Redesigning a minibinder for a SnoaL-like protein

The target was a SnoaL-like domain-containing protein from Actinomycetes: MTAEPASLAAREAVRDTLAAYTHAGDRYRLDDLAALFTEDGVLEIRGREPARGRAAIVAALTAPGGESRTTRFFVRHFVTNVWFEELTVDVARVASYFAVLTPSGLDHWGRYRDELVPVGDRWLFRHRRVTVDAAAPDSSVPAELLR

The starting design was a 94-residue minibinder: KRKFRDDDDDNNVEDEGYTQEELFERLERIERKAERLVKRGMTEEEYLKIVRQMHRLGYLFSENIDDPEILDKAERRIERFLKNFERDYEKQQQ

In silico complex, binder last:
């Protein structure tokens, strides 16, 4: 792994995309979230069919039983332990953890496995794999996502 | 300060600057649109758009309203709507 200035800029751009995804999702700005994927990008949530393309990604995140349906219970995703397993001029492969809080506290947590590619001045998701590892007993996370 | 429109892309709507009255007016408008869709039948795309709009509206309430009694009232109404709307859509699919 090189520490060249271009490599550092790429890392920051990738981190910005990871953060933008979280902010867009928590604000339910799903078109903005989908725009962080390439046109052929894939959002894969364990327990569900992979969503291929931006329209399918929005649909997958809107579907019944996908996210918490309570709106007063703000949902905050905290992404941590961002680890670049690979970074080249053409691809970034990134692993991270997430934890989701609601007003009731820690609701569920899991992992992201991401592949990003450069598009113009940004890095966009080619693929994001989401794995929910555990949920609090009173969580509304659908049971099929915990398998 | 922007006003809601039918068919507005939720991602193009500002997060702040809404009054309580504006937010409840939007809520009622979404409910009426959903009622029309239930009567005539709806596509999955139409169903998901209403669901998306209602969730986005819930976030807008949380961003713009400080009164916890108003927030609780809005949340219960939105939760009830989403539950009933999902049931109506699933019934249509049978």
């Amino acid at each position: 792994m090189t520490a060249e200035p271009a490599s550092l800029a790429a890392r920051e751009a990738v981190r910005d995309t990871l953060a933008a995804y979280t902010h867009a999702g928590d604000r339910y700005r799903l078109d903005d979230l989908a725009a962080l994927f390439t046109e052929d990008g894939v959002l894969e949530i364990r327990g569900r069919e992979p969503a291929r393309g931006r329209a399918a990604i929005v649909a997958a995140l809107t579907a019944p039983g996908g996210e918490s349906r309570t709106t007063r219970f703000f949902v905050r995703h905290f992404v941590t332990n961002v680890w670049f397993e690979e970074l080249t001029v053409d691809v970034a492969r990134v692993a991270s953890y997430f934890a989701v809080l609601t007003p009731s506290g820690l609701d569920h947590w899991g992992r992201y496995r991401d592949e990003l590619v450069p598009v113009g001045d940004r890095w966009l998701f080619r693929h994001r794999r989401v794995t929910v590892d555990a949920a609090a007993p009173d969580s509304s996370v659908p049971a099929e996502l915990l398998r | 300060k922007r006003k809601f429109r039918d068919d507005d892309d939720d991602n193009n709507v500002e997060d702040e600057g809404y009054t309580q009255e504006e937010l409840f007016e939007r809520l009622e408008r979404i409910e009426r649109k959903a009622e029309r869709l239930v009567k005539r039948g709806m596509t999955e795309e139409e169903y998901l758009k209403i669901v998306r709009q209602m969730h986005r509206l819930g976030y807008l309430f949380s961003e713009n309203i400080d009164d916890p009694e108003i927030l609780d009232k809005a949340e219960r109404r939105i939760e009830r709507f989403l539950k009933n709307f999902e049931r109506d859509y699933e019934k249509q699919q049978q």

The site combined a charged, partly aromatic stretch of the target running from Asp26 to Asp31, a helical patch around Thr62, and a run of mostly loop residues from Pro64 to Phe74. The binder reached the first with an acidic loop near its N-terminus, while its second helix lay across Tyr28 and Thr62 and its third met Pro64 and Thr70 to Arg72.

All structures and binding effects described here were computed, and none is an experimental finding. Each round mutated the best design so far, called the reference, and was compared with it.

Round 1. Binder Arg56, in the second helix, was changed to Ile. The arginine had donated a hydrogen bond to the backbone of target Arg27 and rested against Tyr28 and Arg29, despite sharing the latter's charge. For this mutation, the model expected binding to fall sharply, and the starting design remained the reference. No reliable bound structure emerged. Isoleucine is short and cannot hydrogen-bond through its side chain, so the arginine's reach and backbone contact were probably worth more than any relief from charge repulsion.

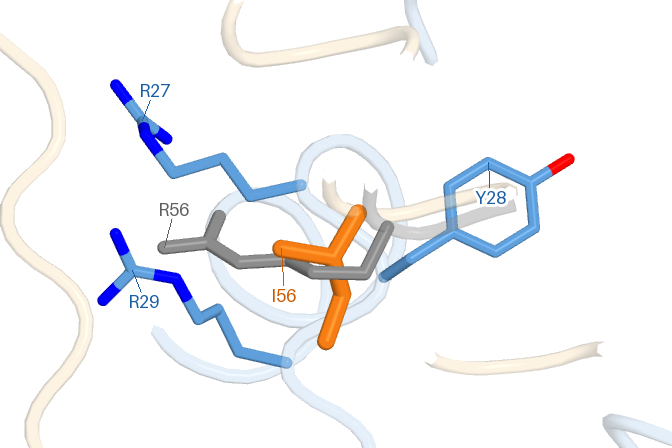
Arg56 to Ile near target Arg27, Tyr28 and Arg29, with the old side chain gray, the new one orange and target residues blue. The close-ups each come from a single predicted structure, whose polar contacts are dashed; only those that persist from model to model count as bonds in the text.

Round 2. Asp15 to Arg altered a binder loop residue that had formed salt bridges with target Arg27 and Arg29. In this variant, the predicted interaction with the target was greatly weakened, and the mutation was dropped. The model could not settle on a placement for the binder. The likely cause was the charge reversal, which replaced an acid shared by two arginines with a third positive charge.

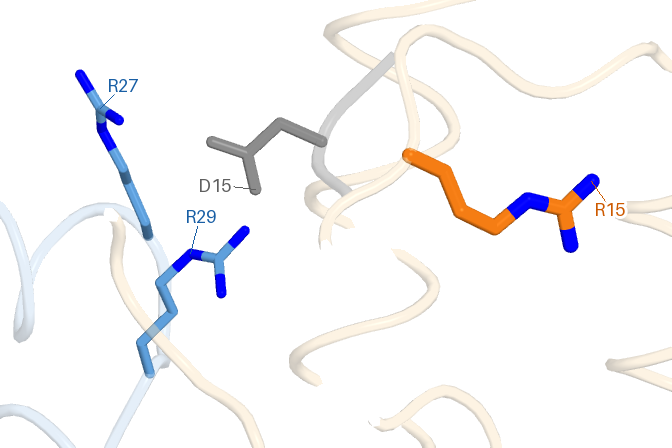
Asp15 to Arg, with the variant overlaid on the earlier design's pose beside target Arg27 and Arg29.

Round 3. Two binder mutations came together, Asn11 to Lys and Val51 to Ile. The asparagine had only grazed target Arg29, Asp31 and Asp32, while the valine sat against Thr62. The pair yielded a binder predicted to grip the target about as firmly as the reference, so neither was kept. Lys11 found no lasting partner, and Ile51 touched Thr62 much as valine had. Binder Ala74 and Glu79 picked up contacts with target Phe73 and Thr71, with no evident benefit. A marginal loop change and a conservative hydrophobic swap apparently left the important interactions alone.

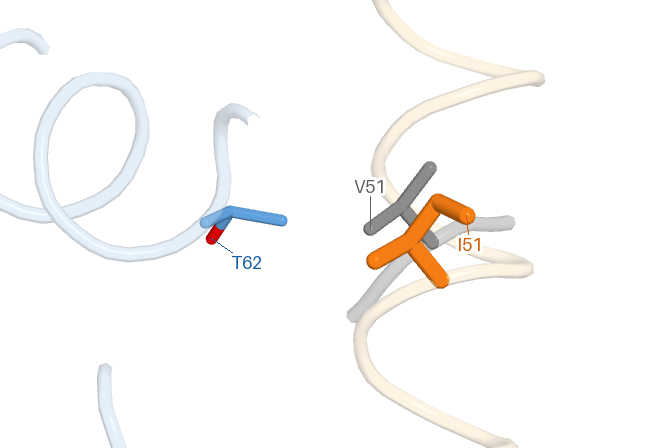
Val51 to Ile beside target Thr62.

Round 4. In the binder's third helix, Glu79 to Asn replaced a residue that lay against target Thr70. Set against the reference, the variant was predicted to bind tighter, and it became the new reference. Asn79 kept the Thr70 contact and added a hydrogen bond to the backbone of Thr71. An amide can donate a hydrogen bond, which a charged carboxylate cannot, and this short one seemed well placed to meet the exposed backbone of the target loop.

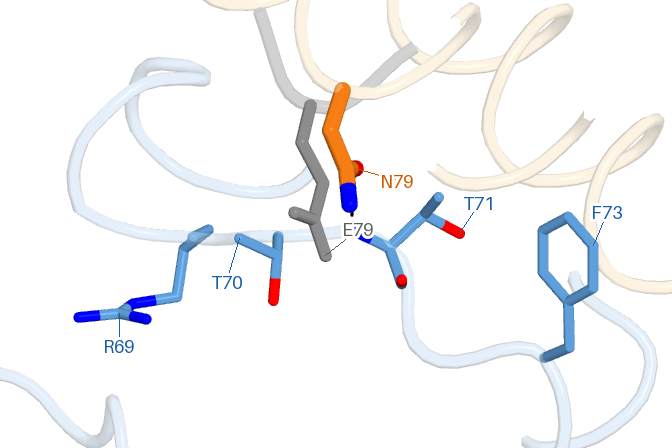
Glu79 to Asn among target Arg69, Thr70, Thr71 and Phe73.

Round 5. The binder's second helix received Leu48 to Ser, Val51 to Ile and Gly58 to Ala. Leu48 had contacted target Ala59 and Thr62, Val51 had leaned on Thr62, and Gly58 had scarcely reached Phe73. With these mutations, the modelled complex formed far more readily, and all three were carried forward. Ser48 hydrogen-bonded to Thr62, Ile51 stayed against it, and Ala58 made contact with Phe73. Elsewhere, binder Asp10 met target Leu30, Tyr47 met Pro64, and His55 bonded to the backbone of Ser68, while Arg56 lost touch with Tyr28. Smaller bulk at 48 may have let the helix settle, and alanine generally stabilizes a helix better than glycine. No single mutation could be credited, though Ile51 had brought no apparent gain in round 3.

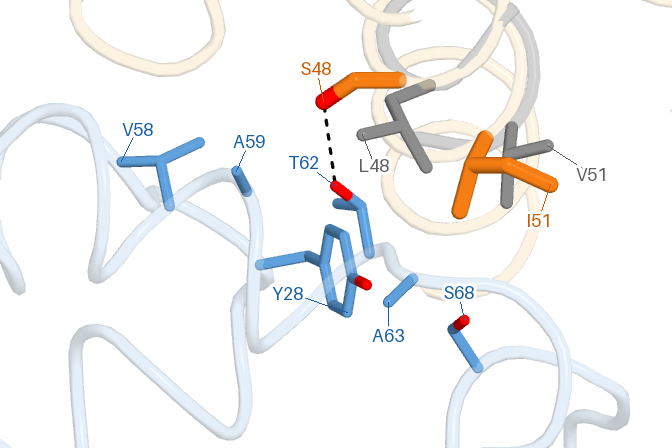
Leu48 to Ser and Val51 to Ile, with target Tyr28, Val58, Ala59, Thr62, Ala63 and Ser68.

Round 6. Val13 to Glu was paired with Asn79 to Val. Binder Val13 had bonded through its backbone to target Arg29, and Asn79 had bonded to the backbone of Thr71. The model expected binding to drop steeply, and the reference stood. Glu13 preserved the backbone bond, but Val79 only brushed Thr71. Binder Asp10 also came away from Arg29 and Leu30, and His55 lost its bond to Ser68. Removing the amide at 79 was a plausible cause, although the glutamate could have contributed.

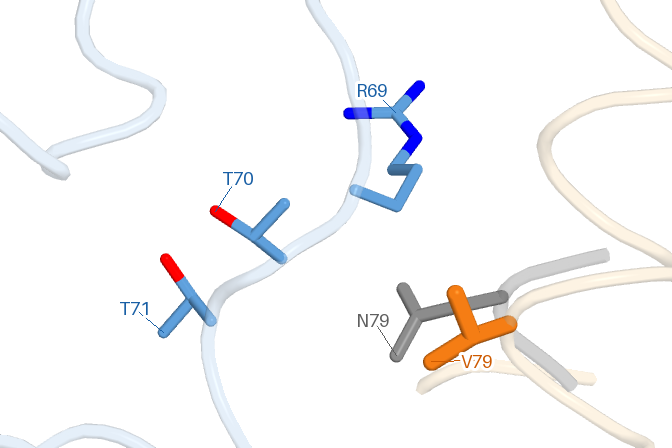
Asn79 to Val near target Arg69, Thr70 and Thr71.

Round 7. This round combined Val13 to Ala, Ile51 to Thr and Ala58 to Tyr, at binder positions that had touched target Arg29, Thr62 and Phe73, respectively. The predicted interaction was severely weakened, and the mutations were discarded. There was no trustworthy complex to inspect. Tyrosine may have been too large for the space beside Phe73, and threonine offered Thr62 less hydrophobic surface, but the three effects could not be separated.

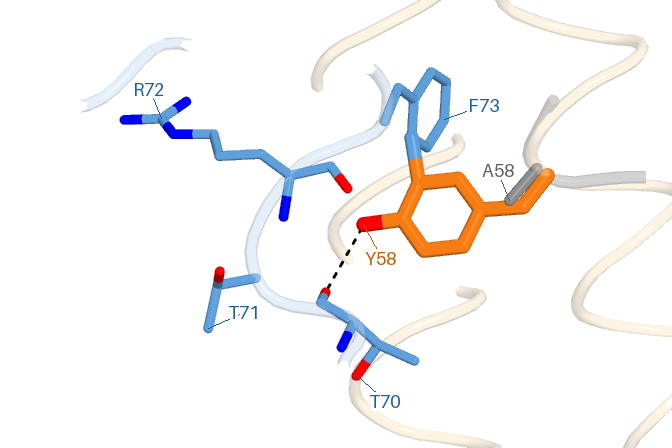
Ala58 to Tyr beside target Thr70, Thr71, Arg72 and Phe73.

Round 8. Binder Ser48, which had hydrogen-bonded to target Thr62, was changed to Tyr. This yielded a binder predicted to hold the target much less firmly, so serine stayed. The ring spread across Thr62, Ala63 and Pro64, but the hydrogen bond disappeared. Binder Glu86 gained a salt bridge with target Arg69, while Asp10 lost contacts with Arg29 and Leu30. Together with round 5, this suggested that position 48 suited a small polar side chain better than a bulky one, even one that touched more of the target.

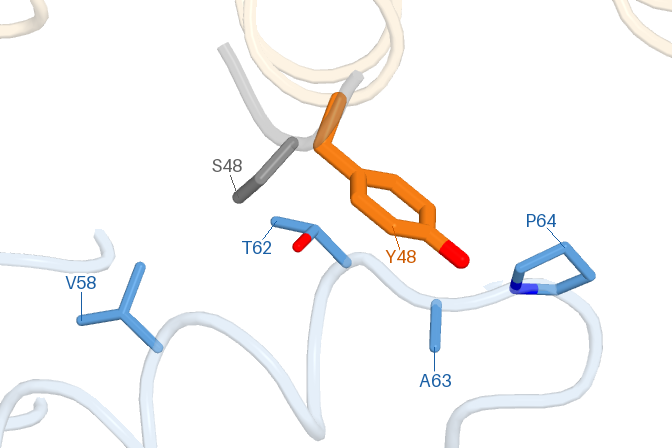
Ser48 to Tyr with target Val58, Thr62, Ala63 and Pro64.

Round 9. Arg56 to Glu and Asn79 to Thr changed two binder residues that had bonded to the target backbone, at Arg27 and Thr71 respectively. Arg56 had also lain against Arg29. Compared with the reference, the variant was predicted to bind far more weakly, and it was set aside. The model gave no dependable arrangement of the two chains. An acid near target Arg29 might look attractive, but glutamate, like isoleucine in round 1, could not replace arginine as a hydrogen-bond donor. That was a likely explanation, with the threonine possibly sharing the blame.

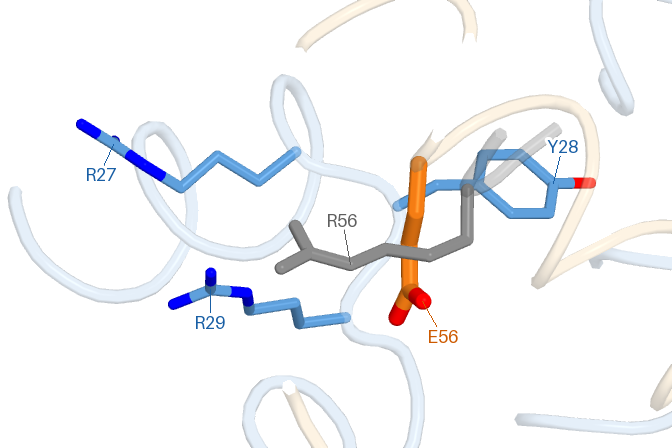
Arg56 to Glu near target Arg27, Tyr28 and Arg29.

Round 10. The binder mutations were Asp10 to Tyr and His55 to Tyr. Asp10 had lain along target Tyr28, Arg29 and Leu30, bonding to the Leu30 backbone close to the like charge of Asp31. His55 had touched Tyr28, Ser68 and Thr71 and bonded to the Ser68 backbone. Upon these changes, the modelled complex formed much less readily, and neither was retained. Tyr10 made only a glancing contact with Arg29, whereas Tyr55 kept the backbone bond and stayed against Tyr28 and Thr71. Binder Arg56 regained Tyr28, and Glu90 left Pro64. The larger visible loss was at position 10, but crowding by the bigger ring at 55 could not be excluded.

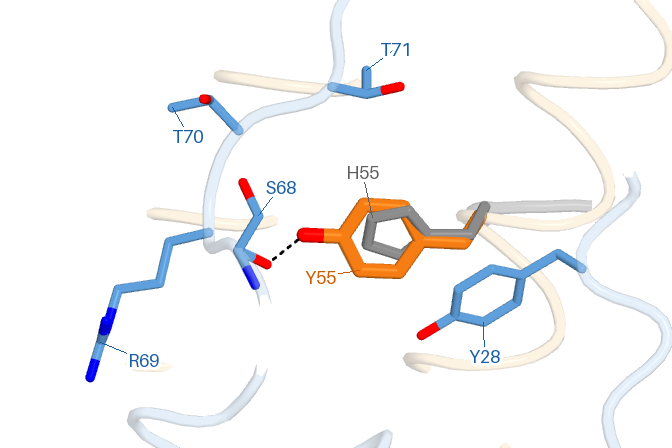
His55 to Tyr among target Tyr28, Ser68, Arg69, Thr70 and Thr71.

Round 11. Asn79 to Phe replaced the binder amide that had bonded to the backbone of target Thr71. For this mutation, the model expected a large fall in binding, and the reference was unchanged. The ring touched Thr70, Thr71, Arg72 and Phe73 but could make no hydrogen bond, and binder His55 lost its hold on Ser68 and Thr71. The added bulk probably disturbed the fit of the target loop against both helices.

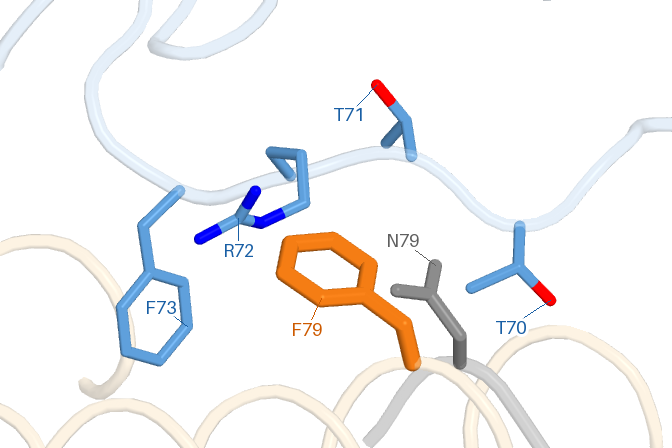
Asn79 to Phe beside target Thr70, Thr71, Arg72 and Phe73.

Round 12. Three binder acids were replaced: Asp9 to His, Asp10 to Ile and Glu75 to Tyr. Asp9 had sat near target Asp31, and Asp10 along Tyr28 to Leu30. Glu75 had formed a salt bridge with Arg72 and a hydrogen bond to the Phe73 backbone. In this variant, the computed interaction was far weaker, and it went no further. The binder could not be placed with any certainty. Any relief from repulsion near Asp31 was presumably outweighed by lost polar contacts and less negative charge facing an arginine-rich site.

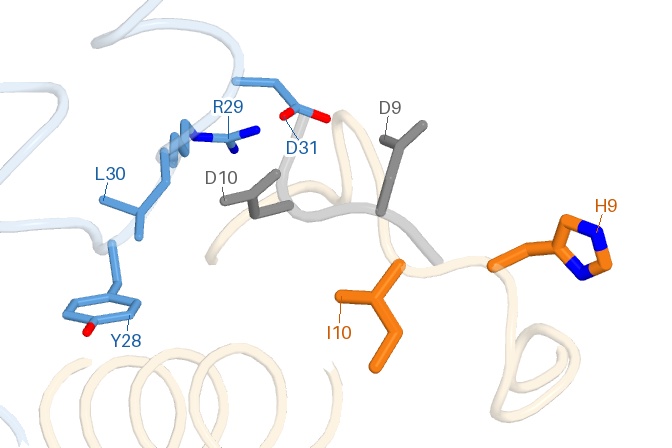
Asp10 to Ile and Asp9 to His, with the variant overlaid on the earlier design's pose near target Tyr28, Arg29, Leu30 and Asp31.

Round 13. Ala74 to Leu came with Asn79 to Ser, both in the binder's third helix. The alanine had touched target Phe73, and the asparagine had bonded to the Thr71 backbone. The resulting binder was predicted to grip less firmly than the reference and was not kept. Leu74 still met Phe73, and Ser79 preserved the backbone bond. However, binder Glu75 lost its salt bridge with target Arg72, His55 left Thr71, and Asn11 lost a bond to Asp31, while Glu86 paired with Arg69. The setback was milder than with the other replacements of Asn79, perhaps because the hydrogen bond survived. Either mutation could have shifted the neighboring contacts.

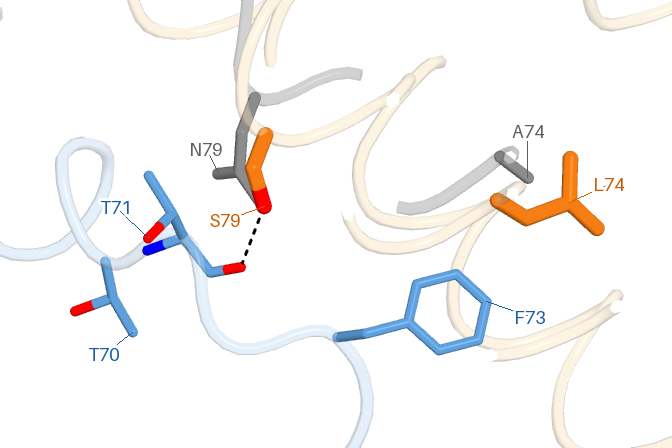
Asn79 to Ser and Ala74 to Leu with target Thr70, Thr71 and Phe73.

Round 14. Ile51 to Phe, Ala58 to Ile and Glu90 to Asp changed binder residues that had rested on target Thr62, Phe73 and Pro64, respectively. Against the reference, the variant was predicted to bind much more weakly, and all three were dropped. Phe51 merely skimmed Tyr28 and Thr62, Ile58 touched Phe73 and Phe74, and the shorter Asp90 had no consistent partner. Binder Asp10 also lost contacts with Arg29 and Leu30. Larger side chains may have propped the second helix away from the target, in keeping with round 7, though neither round isolated a cause.

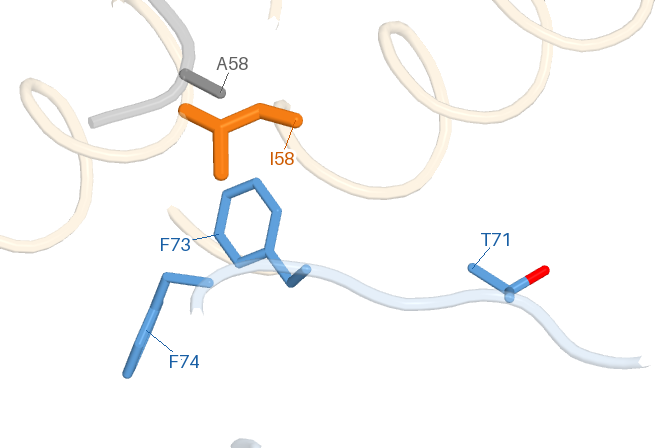
Ala58 to Ile near target Thr71, Phe73 and Phe74.

Round 15. Val13 to Asp was combined with Lys49 to Tyr. Binder Val13 had bonded through its backbone to target Arg29, while Lys49 had no regular contact with the target. With these mutations, the modelled complex formed more readily, and the variant became the reference. Asp13 kept the backbone bond and added a salt bridge to Arg29, while Tyr49 stayed clear of the target. The salt bridge was the likeliest explanation, though removing the lysine's positive charge may also have helped. Glutamate at 13 had shown no such bridge in round 6, so side-chain length may have mattered. Asp10 again lost contacts with Arg29 and Leu30, suggesting that this loss alone did not explain the earlier setbacks.

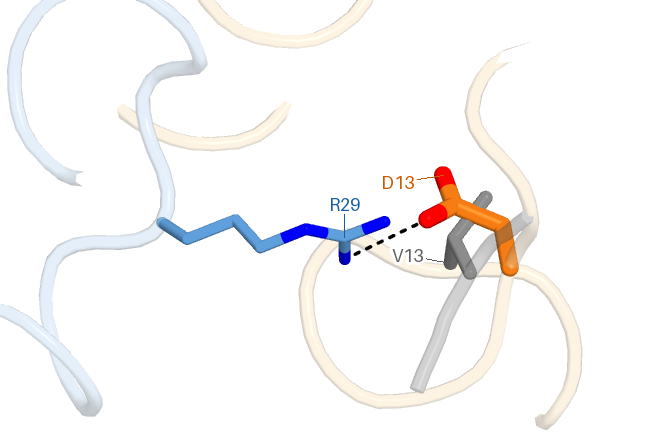
Val13 to Asp beside target Arg29.

The best design overall came from round 15 and carried Val13 to Asp, Leu48 to Ser, Lys49 to Tyr, Val51 to Ile, Gly58 to Ala and Glu79 to Asn. It was predicted to bind far better than the starting design, and the model was confident of its interface.

Its sequence was: KRKFRDDDDDNNDEDEGYTQEELFERLERIERKAERLVKRGMTEEEYSYIIRQMHRLAYLFSENIDDPEILDKAERRINRFLKNFERDYEKQQQ

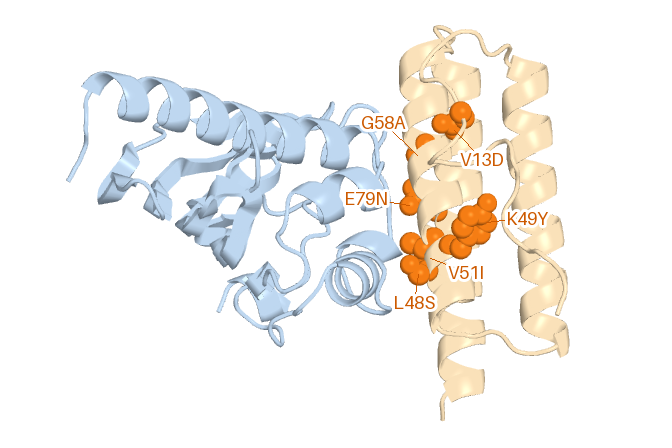
The whole final complex, with the target pale blue, the binder pale orange and the side chains that differ from the start shown as orange spheres.

Against this target, the predictions favored acids facing the arginines: binder Asp15 between target Arg27 and Arg29, Asp13 at Arg29, and Glu75 at Arg72. Binder Arg52 supplied the opposite pairing with target Asp31, though it was never varied. They also favored side chains that hydrogen-bonded to exposed target backbone, with Arg56 reaching Arg27, His55 reaching Ser68 and Asn79 reaching Thr71.

Elsewhere, the preference was for modest size. Target Thr62 was best served by a small polar Ser48 beside an aliphatic Ile51, and target Phe73 by the compact Ala58 and Ala74 within a wider patch that included binder Phe61, Leu71 and Ile78. The predictions argued against a positive charge at 15, against giving up the arginine at 56, and against aromatic bulk at 48 or 79. Larger residues at 58 and 74, and a ring at 51, also looked unfavorable, but were tested only alongside other mutations.